Edits to a minibinder against a bacterial calcium-binding protein

Target sequence, possibly one domain of the protein: MGQPREESDREHRIADEVIVDAYDSIERAMSWYYYLEAKLRFPFAASCIVRRQSSPLKVGERIEVVGLASEDECMSEVLVVVTRSETNLAVPLGQLKCDSGDEQTCRAVEDWHYWLARGYAF

Starting binder, 88 residues: RRRRRRRMTYILHQYIPPDATEEEMEAIVAEVAEAQEAAEANGNKLSVNFWFEDKKGKLHTLKIENVTGEQVDSEILEAIKEQKAKLA

Predicted starting complex, target first:
């Protein structure tokens, strides 16, 4: 009794919905940006799972994601805006685990993690 | 005829911990240098936002727009050291 093939479905989704017709790194970055913009429902809860130099977040820290960073901030990797106290800051989406109850949001975050884990570059 | 690619301004964020050593700040500047070289090679501009914490833990930003190779080589390390010291 098998589960659906989740990785195959994810690969097809990424190929067909995200990077279709994206032929260089800028086009791939923007394709990911608009895909995530359409799929992520803000705000959503998340937690930090890895340290990154571009971010003050610590592993285990819980935060609220309130939006995507600007297109200009997402040229190398997808960044999201999180709120800490009264300050909004941009942090890598790859640094975060989705803790939302919204299945579509978390699936999209997991699609991005899959892309990163496979070593795919922009 | 294909539409010309829009010139992009890349925005890079770097966090400078309150306890960052000079070696750590030099490594951060090296990352900025790599990003600047990549942007220049593609005909794009780079801006960098450096994030610092003050004594109360509140975040402050030092923004440097249109970073040049000369600024990376000679100015940015001292600018971030100065800002860090102001907020200590």
């Amino acid at each position: 009794m098998g589960q659906p093939r989740e990785e195959s479905d994810r690969e097809h989704r990424i190929a067909d919905e995200v990077i279709v017709d994206a032929y260089d790194s800028i086009e791939r970055a923007m394709s990911w940006y608009y895909y995530l913009e359409a799929k992520l429902r803000f705000p959503f809860a998340a937690s930090c799972i890895v340290r990154r130099q571009s971010s003050p977040l610590k592993v285990g820290e819980r935060i609220e994601v309130v939006g995507l960073a600007s297109e200009d901030e997402c040229m190398s990797e997808v960044l999201v805006v999180v709120t800490r106290s009264e300050t909004n800051l941009a942090v890598p989406l790859g640094q975060l685990k989705c803790d939302s109850g919204d299945e579509q949001t978390c699936r999209a975050v997991e699609d991005w993690h899959y892309w990163l884990a496979r070593g795919y570059a922009f | 005829r294909r539409r010309r690619r829009r010139r992009m301004t890349y925005i890079l964020h770097q966090y400078i911990p309150p306890d960052a050593t000079e070696e750590e700040m030099e490594a951060i500047v090296a990352e900025v240098a790599e990003a600047q070289e990549a942007a220049e090679a593609n005909g794009n501009k780079l801006s960098v936002n450096f994030w610092f914490e003050d004594k109360k833990g509140k975040l402050h930003t030092l923004k440097i727009e249109n970073v040049t190779g000369e600024q990376v080589d000679s100015e940015i390390l001292e600018a971030i050291k100065e800002q860090k010291a102001k907020l200590a």

The site combined helical target residues (I26, E27, D72, E73), strand residues (L79, R84, T87 to A90) and loops (Q53 to P56, M75, S76, S85). The binder's first strand ran along it, with backbone hydrogen bonds from I11 to target D72 and from Y15 to target Q53. Binder H13 hydrogen-bonded to target E73, while binder I28, W51 and L59 met the target's Q53, L89 and T87/L89, respectively.

Every structure and binding effect described here was computed, and none was measured. Each variant was made from, and compared with, the template, meaning the best design up to that point. All edits are to the binder.

The first variant combined M8Y, I11T and S47N, and predicted affinity increased. M8 had touched target M75, and the tyrosine ring reached both M75 and I26, plausibly covering more hydrophobic surface. T11 kept the backbone bond to target D72 and the contacts with D72 and E73, placing a more polar group beside these acids. Binder T9 also gained contact with D72, while position 47 remained off the interface. No single edit could be credited, and all three entered the template.

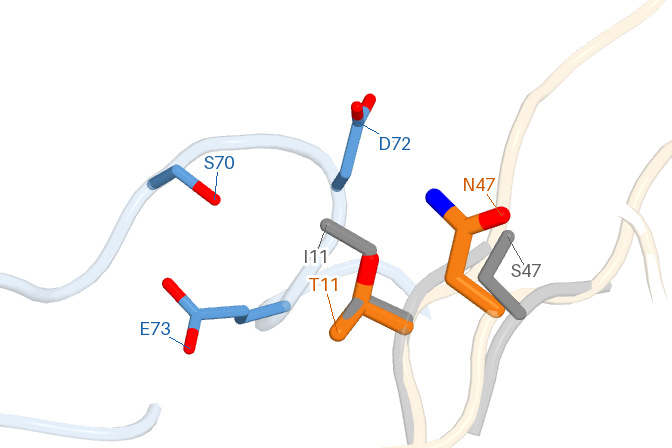
I11T and S47N with target S70, D72 and E73, showing old side chains in gray, new ones in orange and target residues in blue. These views use one predicted model apiece and draw its polar contacts as dashes; the description keeps to bonds found in a majority of the models.

With T9R and T11R, predicted binding was much weaker. Arginine might seem a natural partner for target D72 and E73, but neither formed a salt bridge. R11 retained threonine's contacts, while R9 only grazed D72. Long, flexible side chains may have fitted poorly here despite their complementary charge.

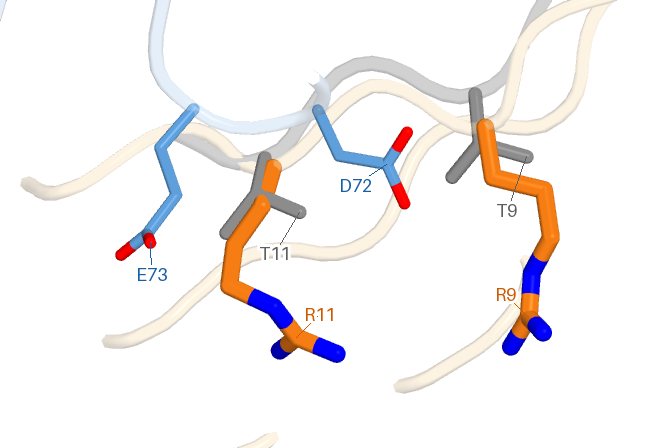
T11R and T9R beside target D72 and E73.

The variant carrying T11S, Y15F and I28L was expected to be a far weaker binder. Serine, lacking threonine's methyl group, kept the backbone bond to target D72 but no longer nestled against that residue. F15 still lay against target S55 and P56 and kept its backbone pairing with Q53, but lost a further hydrogen bond to Q53. L28 touched Q53 as isoleucine had. Either loss could have contributed.

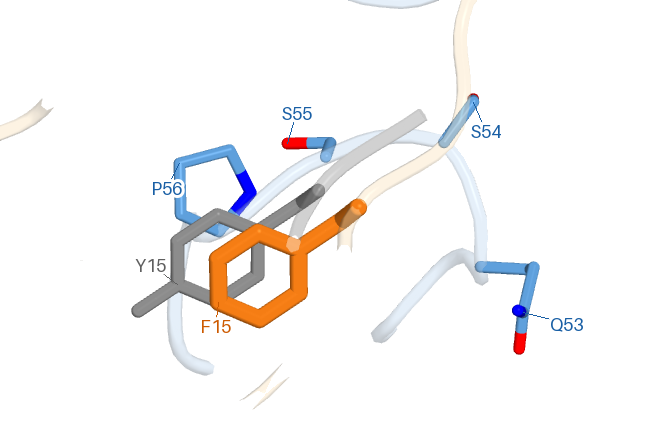
Y15F with target Q53, S54, S55 and P56.

Predicted affinity decreased sharply with Y8W, T11S and E31K. Tryptophan met target I26 and M75 as tyrosine had, and position 31, in the first helix, still only brushed target Q53. However, S11 lost its contact and backbone bond with target D72, binder T9 left D72 too, and binder H13 lost its hold on target E73. The middle of the strand appeared to have loosened, perhaps because of the smaller serine or the larger ring.

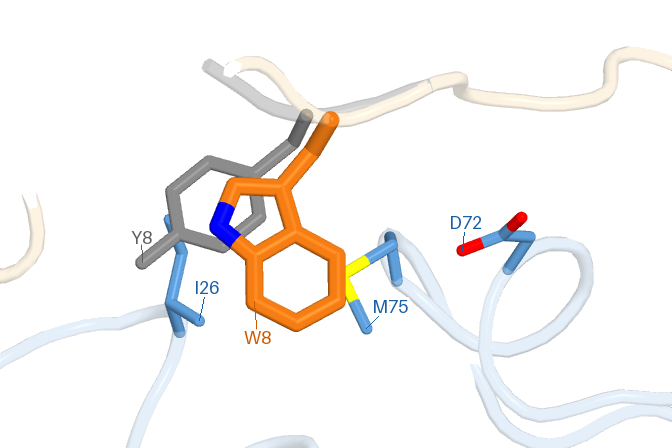
Y8W with target I26, D72 and M75.

Next came T11V, Y15E and L59F, for which predicted binding was much weaker. No reliable bound arrangement emerged, so the new contacts could not be read. The edits removed a hydroxyl beside target D72 and E73, replaced the ring against target P56 with a charge, and enlarged a leucine in the third strand that by now touched target P56, T87 and L89.

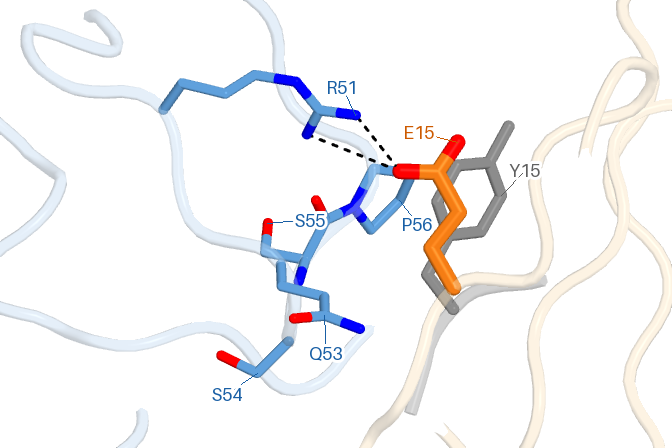
Y15E with target R51, Q53, S54, S55 and P56.

The pair E26K and E31D increased predicted affinity. Both lay in the binder's first helix. Position 26 had no lasting target contact before or after, and the shorter D31 gave up glutamate's marginal touch on target Q53. These contacts did not explain the gain, although making the binder less negative might have suited an acidic target. Both edits were carried forward into the template.

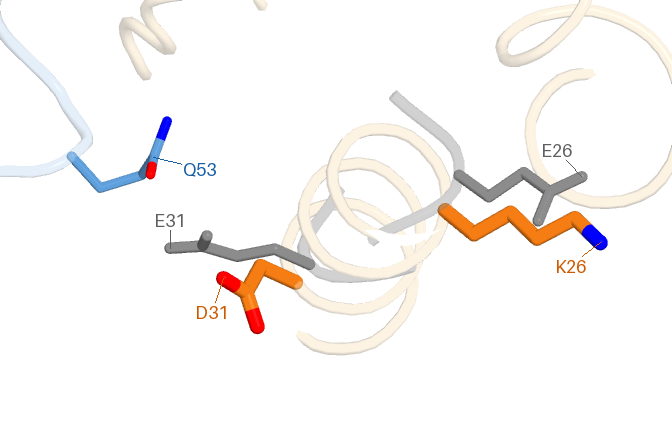
E31D and E26K, with target Q53.

For R2A, Y8P and Y10H, predicted affinity fell steeply. Position 2, in the N-terminal loop, stayed clear of the target. P8 still touched target I26 and M75, and H10 still touched M75, so the partners were unchanged. Proline lacks a backbone NH and usually suits strands poorly, and histidine offers methionine a smaller, more polar ring, either of which might account for the drop.

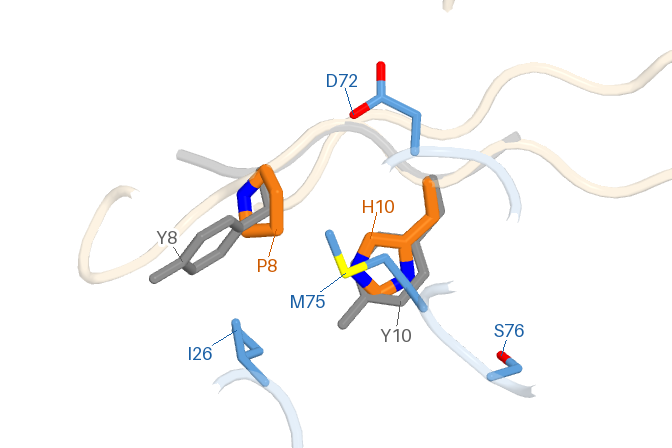
Y10H and Y8P with target I26, D72, M75 and S76.

Y10F together with L59F gave a binder expected to be weaker. F10 stayed against target M75. F59 kept leucine's contacts with target P56, T87 and L89 and also reached R84. Meanwhile, a salt bridge that the template made between binder E53, in the second strand, and target R84 disappeared. The larger ring may have intruded on that pair.

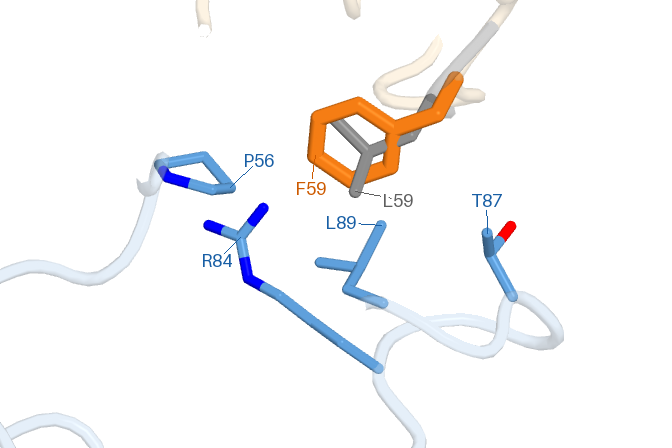
L59F with target P56, R84, T87 and L89.

When Y10F was paired with N42Q, predicted binding was essentially unchanged. F10 touched target I26 as well as M75, and position 42, in the first helix, remained off the interface. The tyrosine hydroxyl seemed dispensable, which pointed to L59F as the likelier cause of the preceding loss. The template stayed as it was.

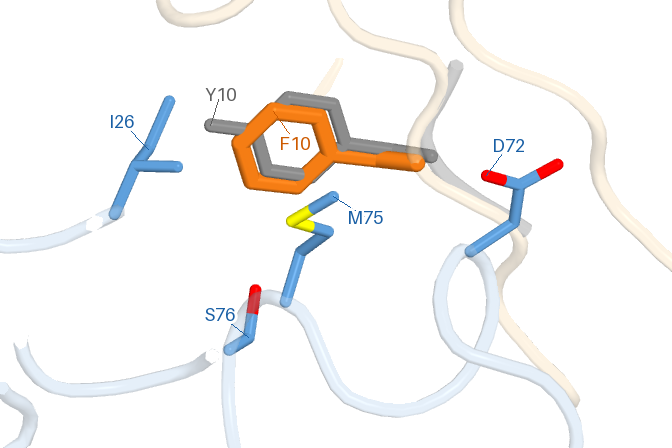
Y10F with target I26, D72, M75 and S76.

A variant with R1K, R2M and I28Y was expected to be a much weaker binder. Neither N-terminal position held the target before or after. Y28 still met target Q53, but binder W51 lost target L89 and binder L59 lost target P56. A bulky ring on the helix may have shifted how the neighbouring sheet sat on the target.

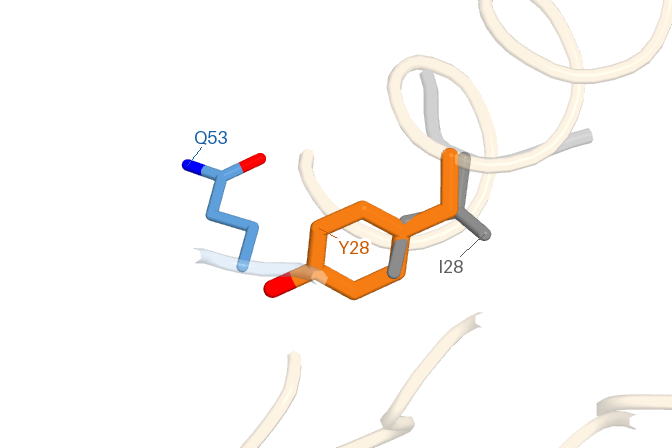
I28Y beside target Q53.

R1N with I28F lowered predicted affinity greatly. Position 1 again made no lasting contact, and F28 touched target Q53 as isoleucine had, so the contacts offered no explanation. Two different rings at position 28 had now accompanied large losses, suggesting a poor fit, although both came with N-terminal edits.

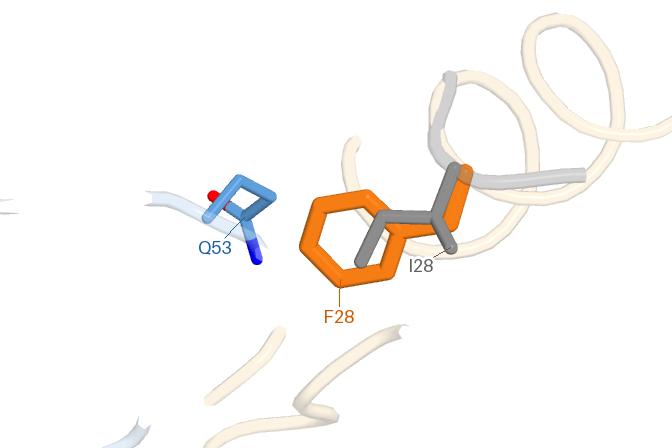
I28F beside target Q53.

Combining Y10F and K86A left predicted affinity about the same. Phenylalanine preserved the contact with target M75, and position 86, in the second helix, was away from the target with either side chain. This supported the idea that the ring at position 10 mattered more than its hydroxyl. Neither edit was retained.

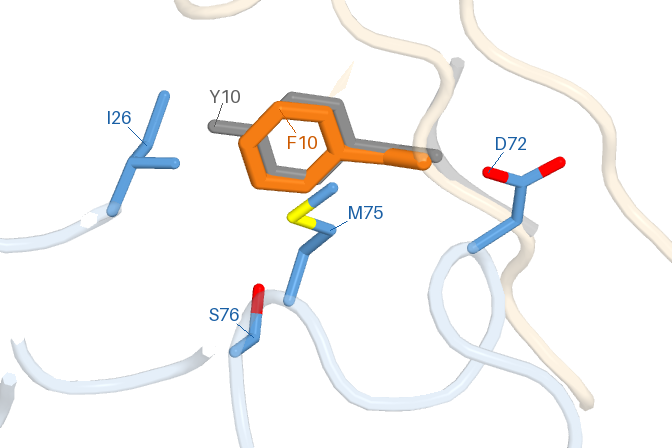
Y10F against target M75, with target I26, D72 and S76 also drawn.

With Q14M, I28T and E53H, predicted binding was far weaker, and the binder could not be placed with confidence. In the template, Q14 had skimmed target Q53 and S54, I28 had rested on target Q53, and binder E53 had paired with target R84. Histidine could not supply that negative charge, and threonine offered less hydrophobic bulk, but the effects could not be separated.

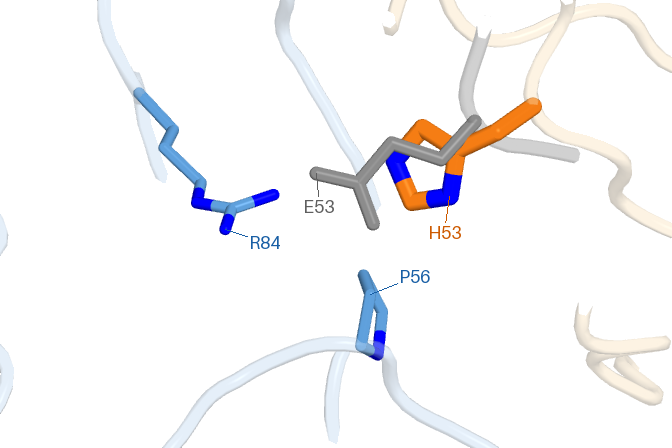
E53H with target P56 and R84.

Predicted affinity dropped greatly with E34A and L59F. Position 34, in the first helix, had no lasting target contact in either form. F59 again added target R84 to P56, T87 and L89, this time with no apparent loss of the salt bridge. Breaking that bridge was therefore not a general explanation for phenylalanine's results. An awkward fit or an indirect effect of E34A remained possible.

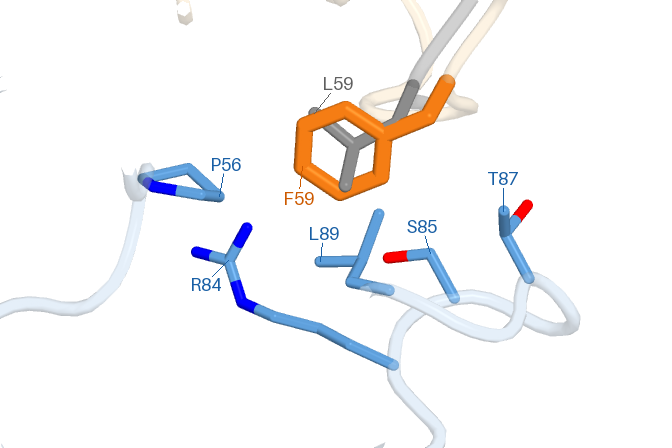
L59F with target P56, R84, S85, T87 and L89.

The double edit E53A and L59A was expected to make a far weaker binder. It yielded no dependable model of the complex. Alanine removed both the carboxylate that had paired with target R84 and most of the side chain lying against target P56, T87 and L89. This patch probably helped anchor the binder, though each residue's share was unknown.

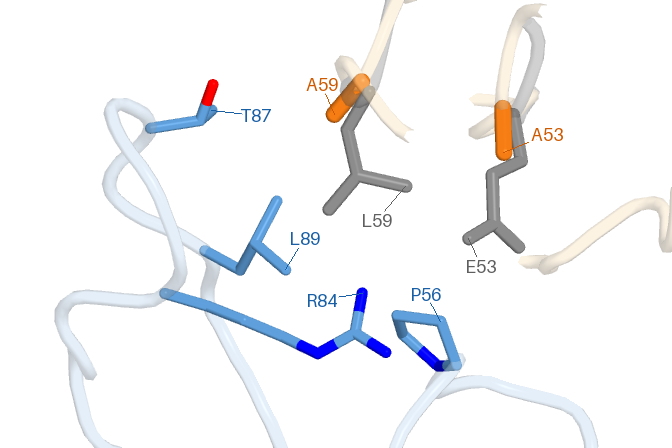
L59A and E53A with target P56, R84, T87 and L89.

For H13F, W51I and L59F, predicted binding was weaker. F13 kept contact with target E73 and A90 and added S54 and L79, but could not make histidine's hydrogen bond to E73. I51 still touched target L89, whereas F59 met P56 and R84 and left T87 and L89. Binder K58 picked up T87. Elsewhere, binder T11 eased away from target D72, binder I28 left target Q53, and the salt bridge to R84 vanished. The new contacts apparently did not repay these losses.

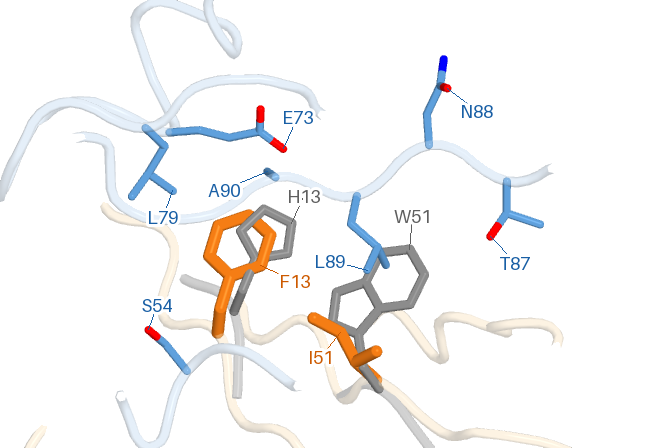
H13F and W51I with target S54, E73, L79, T87, N88, L89 and A90.

T9E, T11H and L59F brought a large decrease in predicted affinity. E9 put a negative charge close to target D72, a likely repulsion. H11 touched D72 and E73 but lost the backbone bond, and binder H13 drew back from target E73 and A90. F59 again reached target R84, and the salt bridge was lost. New contacts from binder R3 and Y8 to target E27 and M30, respectively, evidently did not compensate.

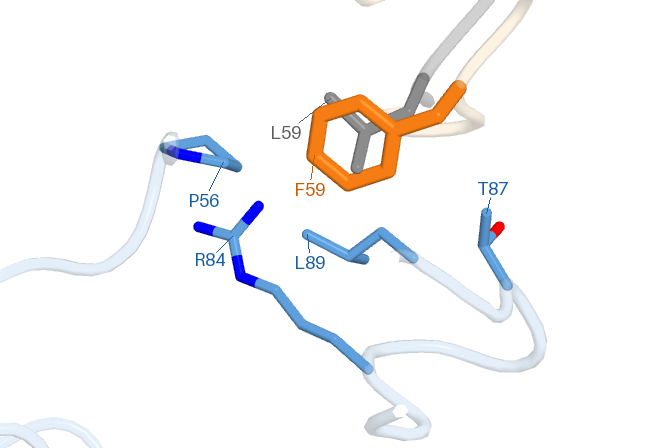
L59F among target P56, R84, T87 and L89.

The best design overall carried M8Y, I11T, E26K, E31D and S47N. It was expected to be a much stronger binder than the start, and its interface was modelled with confidence.

Final sequence: RRRRRRRYTYTLHQYIPPDATEEEMKAIVADVAEAQEAAEANGNKLNVNFWFEDKKGKLHTLKIENVTGEQVDSEILEAIKEQKAKLA

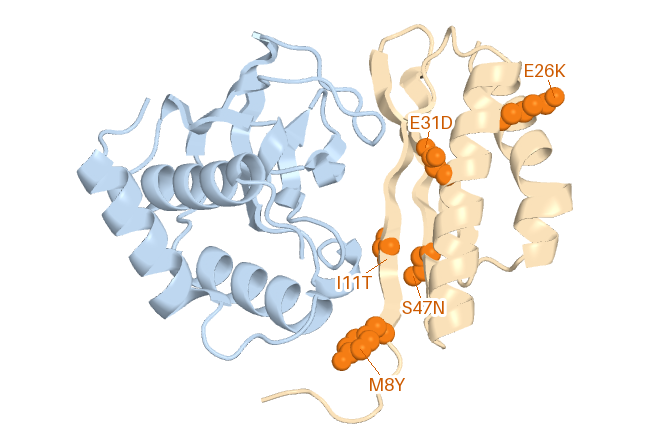
The whole final complex, with the target in pale blue, the binder in pale orange and side chains that differ from the start as orange spheres.

The predictions favored a binder whose first strand lay closely along the target, with backbone bonds to D72 and Q53. On that strand, they favored Y8 over target I26 and M75, tyrosine or phenylalanine at 10 against M75, and compact, neutral threonines at 9 and 11 beside the acidic D72/E73 patch. Binder H13 supplied a hydrogen bond to target E73, and binder Y15 a ring against S55 and P56 along with hydrogen bonding to Q53. Beyond the strand, they favored I28 against target Q53, W51 against L89, an acid at binder position 53 facing R84, and a medium-sized leucine at 59 among P56, T87 and L89.

Since edits came in groups, the cautions were inferences. The predictions disfavored variants with long or charged side chains at binder positions 9 and 11, serine at 11, proline or tryptophan at 8, replacements for H13, Y15, I28 or E53, and phenylalanine or alanine at 59. Touching more target residues was often not enough when existing hydrogen bonds and close fits were disturbed.